Side-chain swaps in a minibinder against a DUF6922 domain-containing protein

Target, a DUF6922 domain-containing protein from the Patescibacteria group: MIPKNLQGVLWSVGIDKLDLQKDKAYIINQVLAYGTWGQLKWLFRVYSKKEIKKIFVEKPQKDYVFPSFNFVKNFLLDLNHTSLNPAKYVKTFPRNLG

Starting binder, 90 residues: MKNEEDDDDYESTLKLISELESKMDKLVQKFKDAILEYYKTGEIDPKIDKEFEEAAEEIKEEYYNNYGMSPNMARSALEEMIIKLLKENQ

A model of the two together, with the target as the first chain:
Amino acid sequence: MIPKNLQGVLWSVGIDKLDLQKDKAYIINQVLAYGTWGQLKWLFRVYSKKEIKKIFVEKPQKDYVFPSFNFVKNFLLDLNHTSLNPAKYVKTFPRNLG
Amino acid sequence: MKNEEDDDDYESTLKLISELESKMDKLVQKFKDAILEYYKTGEIDPKIDKEFEEAAEEIKEEYYNNYGMSPNMARSALEEMIIKLLKENQ
């Protein structure tokens, strides 16, 4: 069962229409990037750390500022020894004027 | 499935969670009376308010600087400890 307080971070789909298996990648990515502390703890209760790591590595979303990417990658998921391209995760200004 | 290697990884995540929650809980307990009064009346001594905010900011800065934890996430952990306090005192 998906807690209703997750609607604030799962804004693309109503909670009553979400499925924990079908929508796993969406749920994991949104909570890692935008979740509150309680929502993050819920995520780790519902999915294994291995599943969360797999989605984070294989299906990157460009939703992070760099410190948050670093936190999730290196301290939450322990992916210190995995080479990941920050450009796939960290929001940058899409246009440079120079 | 959680194996021995997954258990080690999971323990580091649980340790991080436990350490932040312990720091926030200690902060909340230190300011317990002021917090309870604030949620009852909407009033807080400005000096105590400043002391609480400065202590909370120190923890948020520590986690931002050392781990990259967003201030918003750190604040939500503090809010959980405040909610815990309020429930224990109803």

The site was a largely helical face of the target, where Trp37, Leu40, Phe44, Phe71, Phe75 and Leu76 offered nonpolar surface, bordered by Lys41, Lys49 and Asp78. The starting binder met it mainly with helices 1 and 3, assisted by the end of helix 2 and the following loop. All structures and outcomes described here were computed, and none was tested experimentally. Each variant was built on the best design so far, termed the incumbent.

Variant 1. Grafting D9K+T13D+E80Y onto the starting binder loosened its predicted grip on the target. No reliable pose emerged. In helix 1, Asp9 had formed a salt bridge with target Lys53, and Thr13 had packed on target Phe44 and hydrogen-bonded to target Lys49 and Leu76. In helix 3, Glu80 had paired with target Lys41. Removing both salt bridges and placing a charge beside an aromatic ring could each have contributed. The starting binder remained the incumbent.

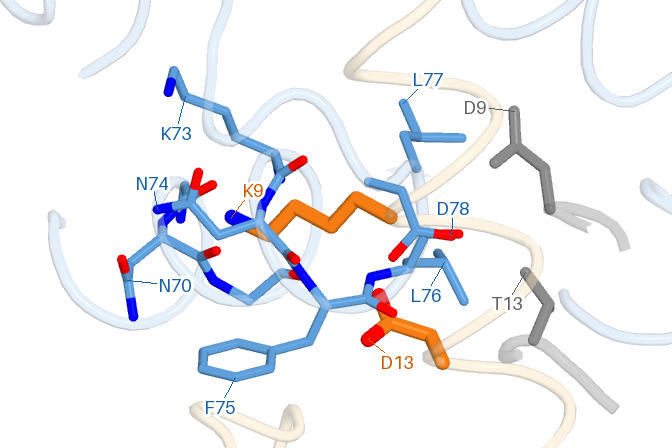
D9K and T13D superimposed on the earlier pose near target Phe75, Leu76 and Asp78, with old side chains gray, new ones orange and target residues blue. Each close-up shows one of several predicted models, with close polar atoms joined by dashes; the text goes by what most predictions agree on, which may be fewer bonds.

Variant 2. The computed outcome of L20F+N65E was a more stable complex. Phe20 in helix 1 lay against target Trp37, as leucine had, and its ring may have matched the flat indole better. Position 65 in helix 2 made no lasting contact before or after, although its contribution was not separated. Binder Glu80 lost its hydrogen bond to the target Gly38 backbone. Both swaps were carried forward.

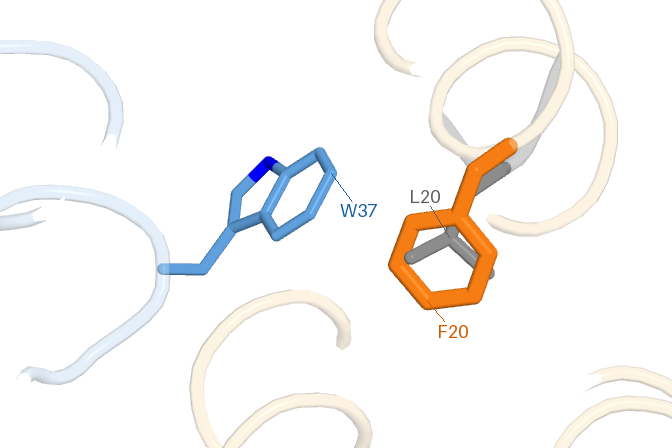
L20F beside target Trp37.

Variant 3. Incorporating G68I+M69L+M73F+E80D sharply reduced predicted affinity. The binder could not be placed with confidence. Loop residue Met69 and helix 3 residue Met73 had both rested on target Trp37 and Phe71, and branched or rigid replacements may have fitted less readily than flexible methionine. Isoleucine also restricted the loop at binder Gly68, while the shorter Asp80 may not have reached target Lys41. The swaps were discarded.

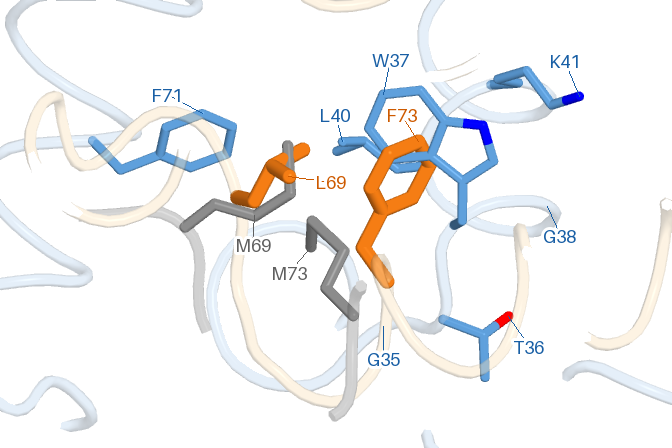
M73F and M69L superimposed on the earlier pose near target Trp37, Leu40 and Phe71.

Variant 4. The modeled interaction made by the F20H+E80K variant was far weaker than the incumbent's. No dependable pose was obtained. Histidine put a smaller, more polar ring where Phe20 had covered target Trp37. Lysine replaced the acidic partner of target Lys41 with a like charge, plausibly turning attraction into repulsion. Neither swap was kept.

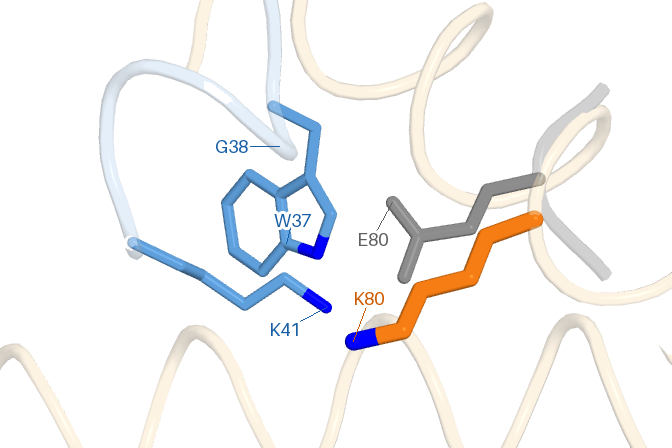
E80K superimposed on the earlier pose near target Trp37, Gly38 and Lys41.

Variant 5. When L16A+E80M was modeled, the complex was strongly destabilized. Its geometry was uncertain, leaving only the old contacts to interpret. Leu16 in helix 1 had packed against target Phe71 and Phe75, which alanine was probably too short to reach. Methionine offered length at position 80 but no charge to pair with target Lys41. The incumbent stood.

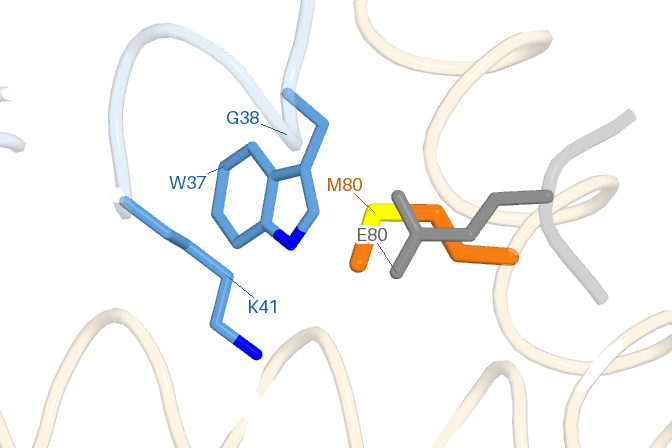
E80M near target Trp37, Gly38 and Lys41.

Variant 6. For D9W+A77Y, predicted binding showed a large regression from the incumbent. The model settled on no clear pose. Tryptophan could not preserve the salt bridge between binder Asp9 and target Lys53. In helix 3, tyrosine added a large ring where Ala77 had sat against target Trp37, possibly crowding it. Both swaps were dropped.

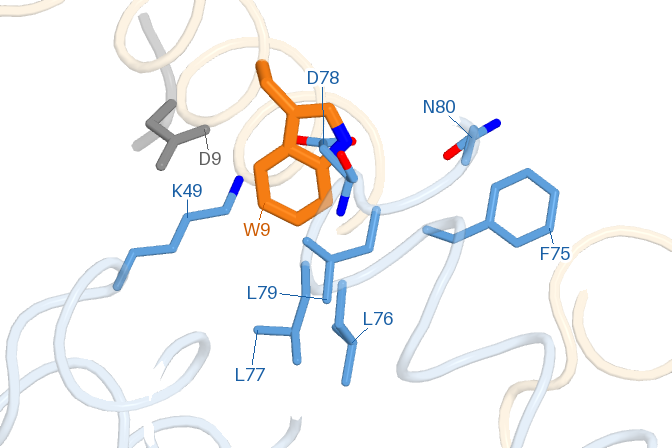
D9W superimposed on the earlier pose near target Lys49, Leu76 and Asp78.

Variant 7. Grafting E21N+M73L+A77L onto the incumbent greatly loosened its predicted hold. Again the placement was unreliable. All three binder positions had touched target Trp37. Glu21 in helix 1 had also hydrogen-bonded to it and formed a salt bridge with target Lys41, an arrangement that short, neutral asparagine was unlikely to reproduce. The effects of the two leucines could not be separated from that change, and nothing was retained.

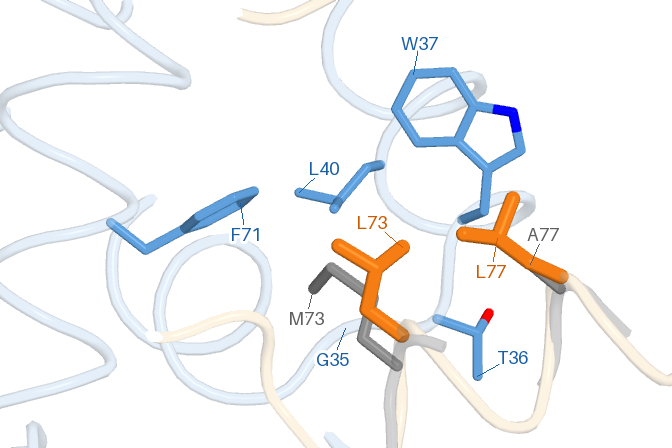
M73L and A77L near target Trp37, Leu40 and Phe71.

Variant 8. The computed outcome of T13V+I17F was a less stable complex. No trustworthy pose was available. Valine resembled Thr13 in shape but lacked the hydroxyl for hydrogen bonding to target Lys49 and the target Leu76 backbone. One helical turn away, phenylalanine added bulk where Ile17 had met target Trp37 and Lys41. Which change mattered was unresolved, and the incumbent was kept.

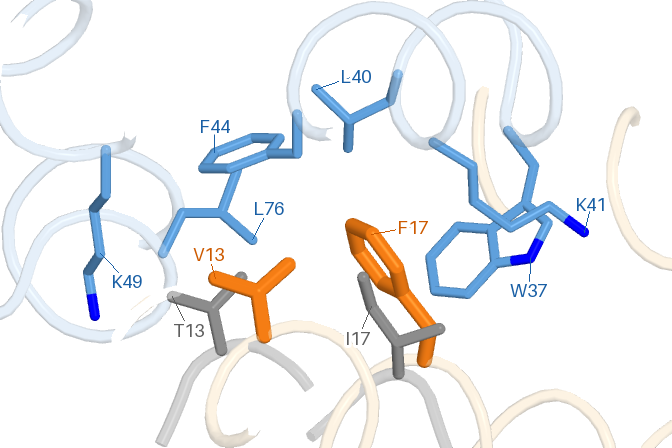
I17F and T13V near target Trp37, Lys41, Phe44, Lys49 and Leu76.

Variant 9. Incorporating E5N+I17F+A77L boosted predicted affinity. Phe17 preserved the isoleucine's contacts with target Trp37 and Lys41 and extended to target Leu40, Phe44 and Leu76, apparently filling the space between them. Leu77 packed on target Trp37, as alanine had, while Asn5 in the N-terminal loop made no steady contact. Binder Phe20 gained target Phe71 as Leu16 lost it, and binder Ser12 lost its hydrogen bond to target Asp78. I17F and A77L had each appeared in a losing variant, so their value evidently depended on the accompanying swaps. This variant became the incumbent.

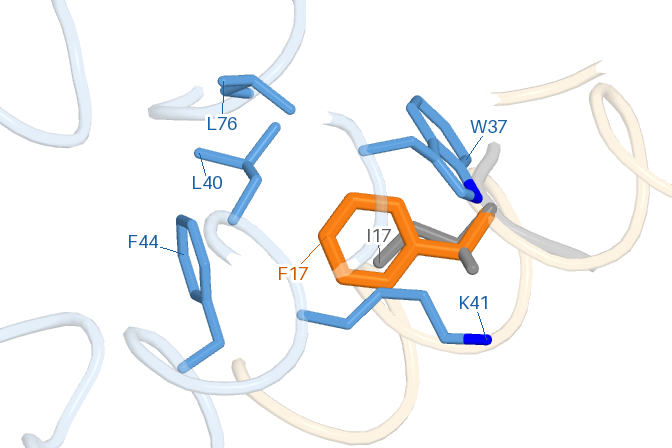
I17F among target Trp37, Leu40, Lys41, Phe44 and Leu76.

Variant 10. The predicted interaction made by the F17M+Y67H variant lost much strength against the incumbent. Met17 no longer reached target Phe44 or Leu76. At the end of helix 2, His67 kept the tyrosine's contact with target Phe75 but lost target Phe71. The salt bridge from binder Glu80 to target Lys41 also disappeared. Binder Leu14 gained contact with target Phe44, apparently without making up for the reduced aromatic packing. The swaps were rejected.

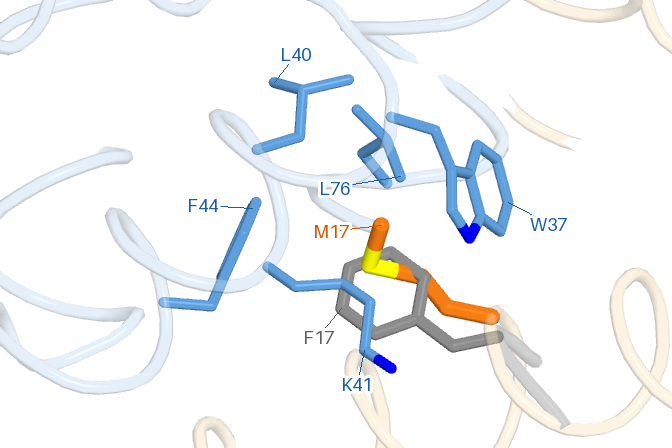
F17M among target Trp37, Leu40, Lys41, Phe44 and Leu76.

Variant 11. When T13I+E19F+Q29E+M81R was modeled, the complex was stabilized. Ile13 gave up the threonine's hydrogen bond to target Lys49 but packed on both target Phe44 and Leu76, suggesting that this position benefited from a larger nonpolar side chain. Phe19 and Glu29 in helix 1 formed no persistent contacts. Arg81 in helix 3 brought a like charge near target Lys41, and binder Phe17 lost target Leu40, so not every change looked helpful. All four swaps passed together into the new incumbent.

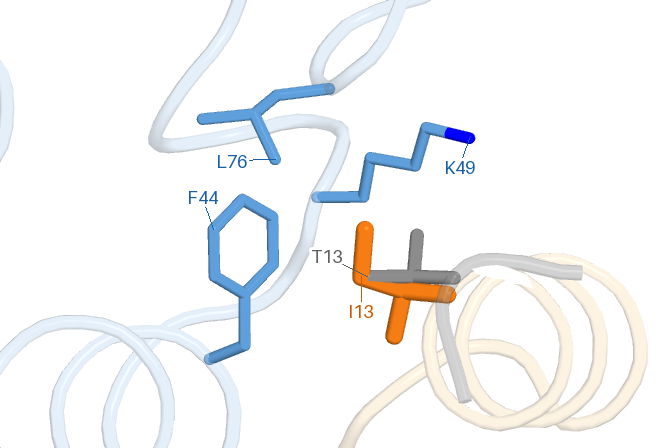
T13I near target Phe44, Lys49 and Leu76.

Variant 12. For E4R+I13T+F20L+M73I, modeled binding regressed from the incumbent. Thr13 recovered its hydrogen bond to target Lys49 but lost target Leu76, while Leu20 and Ile73 both lost target Phe71. Arg4 stayed clear of the target. Hydrogen bonds returned from binder Asp9 to target Lys49 and from binder Ser12 to target Asp78, which suggested that polar contacts at the edge did not compensate for thinner central packing. No swap was adopted.

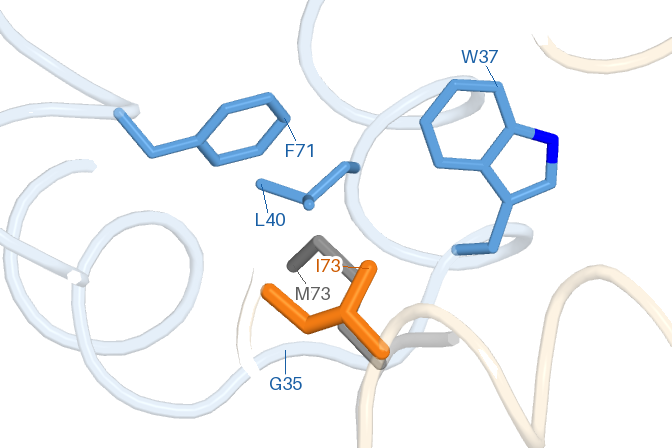
M73I near target Trp37, Leu40 and Phe71.

Variant 13. Grafting S12K+I13V+F20L onto the incumbent weakened its predicted grip. Ser12 in helix 1 had hydrogen-bonded to target Lys49, whereas Lys12 only grazed that residue and target Asp78. The shorter Val13 touched target Phe44 and Lys49 but missed target Leu76. Leu20 retained both target Trp37 and Phe71, so any cost of that swap was not evident from its partners. The incumbent was unchanged.

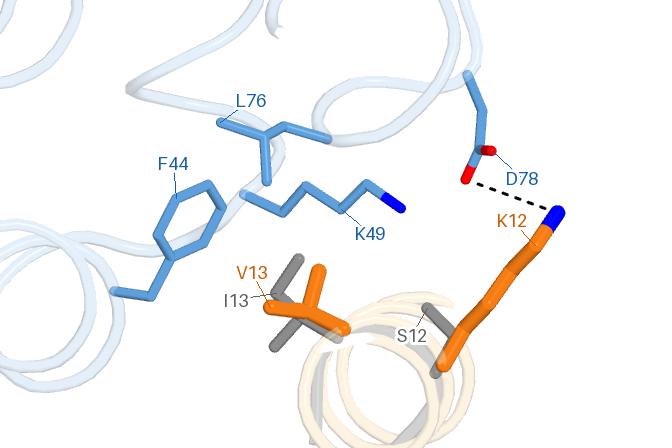
I13V and S12K near target Phe44, Lys49, Leu76 and Asp78.

Variant 14. The computed outcome of F17L+G68N was a much less stable complex. Leu17 held target Trp37 and Lys41 but, like methionine earlier, fell short of target Phe44. Asn68 packed on target Pro67, Asn70 and Phe71, where the loop glycine had only brushed the surface. Those added contacts may have been outweighed by the missing ring or by strain in the loop. Neither swap was carried forward.

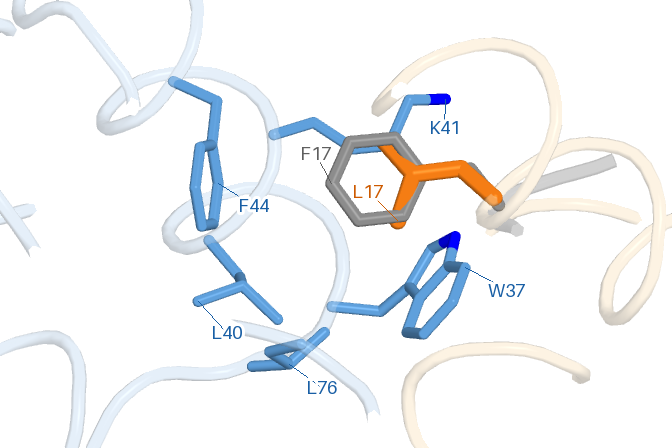
F17L among target Trp37, Leu40, Lys41, Phe44 and Leu76.

Variant 15. Incorporating N3Y+L16E reduced predicted affinity. Tyr3, in the N-terminal loop, made only glancing contact with target Glu51. Glu16 gave up the leucine's packing on target Leu76 and placed a negative charge near target Asp78, making it the likelier cause. The incumbent was retained.

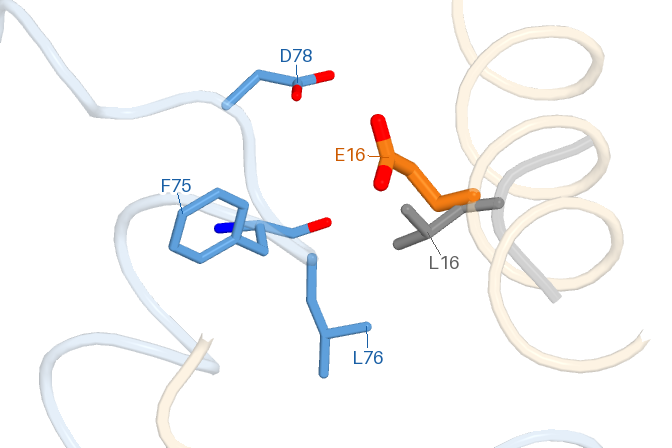
L16E near target Phe75, Leu76 and Asp78.

Variant 16. The modeled interaction made by the N3R+Y67N+G68A+L77E variant was much weaker than the incumbent's. No convincing pose was found. Asn67 removed the ring that had rested on target Phe75, and Glu77 put a charge where leucine had covered target Trp37. Ala68 may also have constrained the loop, while binder position 3 had had no steady contact to lose. All four swaps were set aside.

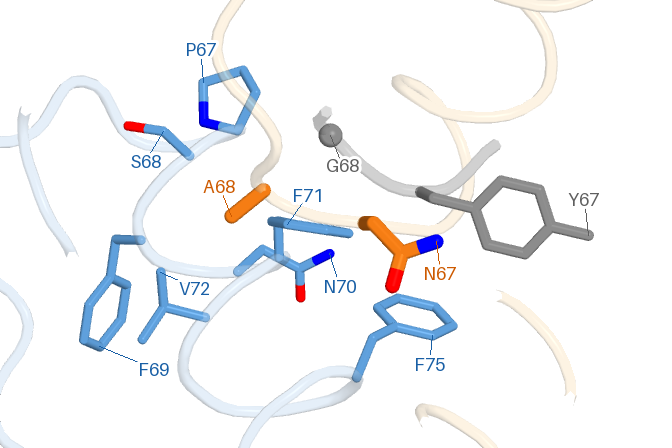
Y67N and G68A superimposed on the earlier pose near target Pro67, Phe71 and Phe75.

Variant 17. When N3D+Y39F+P71E was modeled, the stability of the complex was essentially unaffected. Asp3 just skimmed target Lys50, and neither Phe39 in helix 1 nor Glu71 in helix 3 engaged the target. Binder Phe17 regained target Leu40 without evident benefit. The result was consistent with swaps lying outside the main interface, and the incumbent stayed.

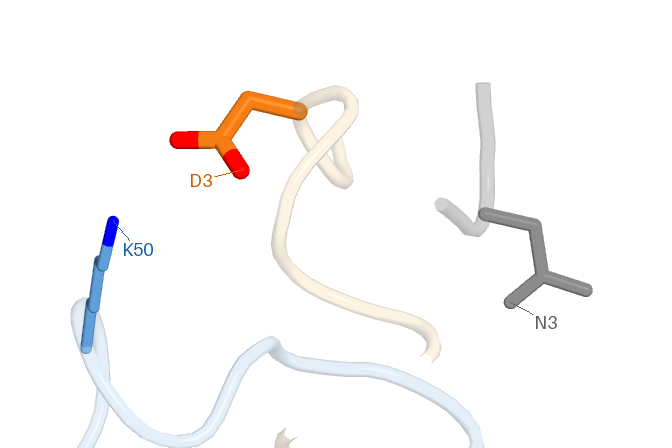
N3D near target Lys50, with the earlier binder superimposed on the new pose.

Variant 18. For M1K+L16F+F17I, predicted binding fell below that of the incumbent. Phe16 spread beyond the leucine's contact with target Leu76 to target Trp37, Phe71 and Phe75, but Ile17 lost target Phe44. Binder Ile13 traded target Leu76 for target Lys49, binder Tyr10 left target Arg45, and Lys1 lost the methionine's marginal contacts. A ring at position 16 thus seemed unable to replace one at 17. The swaps were not kept.

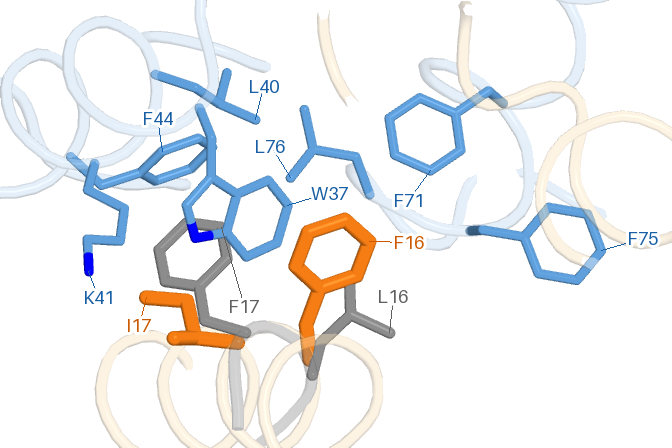
F17I and L16F near target Trp37, Phe44, Phe71, Phe75 and Leu76.

The best design was variant 11, carrying E5N+T13I+I17F+E19F+L20F+Q29E+N65E+A77L+M81R. It had a confidently modeled interface and was predicted to bind far better than the starting binder.

Final sequence: MKNENDDDDYESILKLFSFFESKMDKLVEKFKDAILEYYKTGEIDPKIDKEFEEAAEEIKEEYYENYGMSPNMARSLLEERIIKLLKENQ

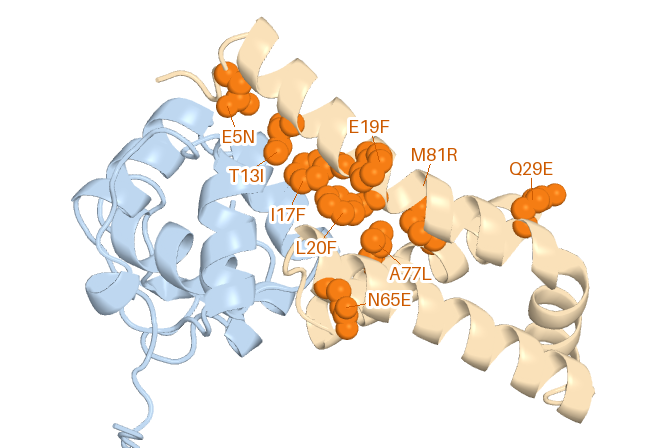
The final complex, with the target pale blue, the binder pale orange and side chains that differ from the start shown as orange spheres.

Overall, the predictions favored close nonpolar packing around target Trp37, extending to target Phe44, Phe71 and Leu76, although no swap was tested alone. In binder helix 1, this meant phenylalanine at 17 to span target Trp37 and Phe44, isoleucine at 13 to cover target Phe44 and Leu76, leucine at 16 and phenylalanine at 20. Binder Met69, Met73 and Leu77 completed the packing around target Trp37, with Tyr67 on target Phe75. At the rim, the predictions favored keeping binder Glu21 and Glu80 as long acidic partners for target Lys41, and Asp9 and Ser12 beside target Lys49.

The predictions disfavored variants with a nonaromatic residue at binder position 17, a smaller one at 13 or 20, or an acid at 13, 16 or 77. Every variant that replaced binder Tyr67, Gly68, Met73 or Glu80 also fared worse. The retained swaps at binder positions 5, 19, 29 and 65 had no demonstrated role, and Arg81, close to the like-charged target Lys41, may simply have been tolerated.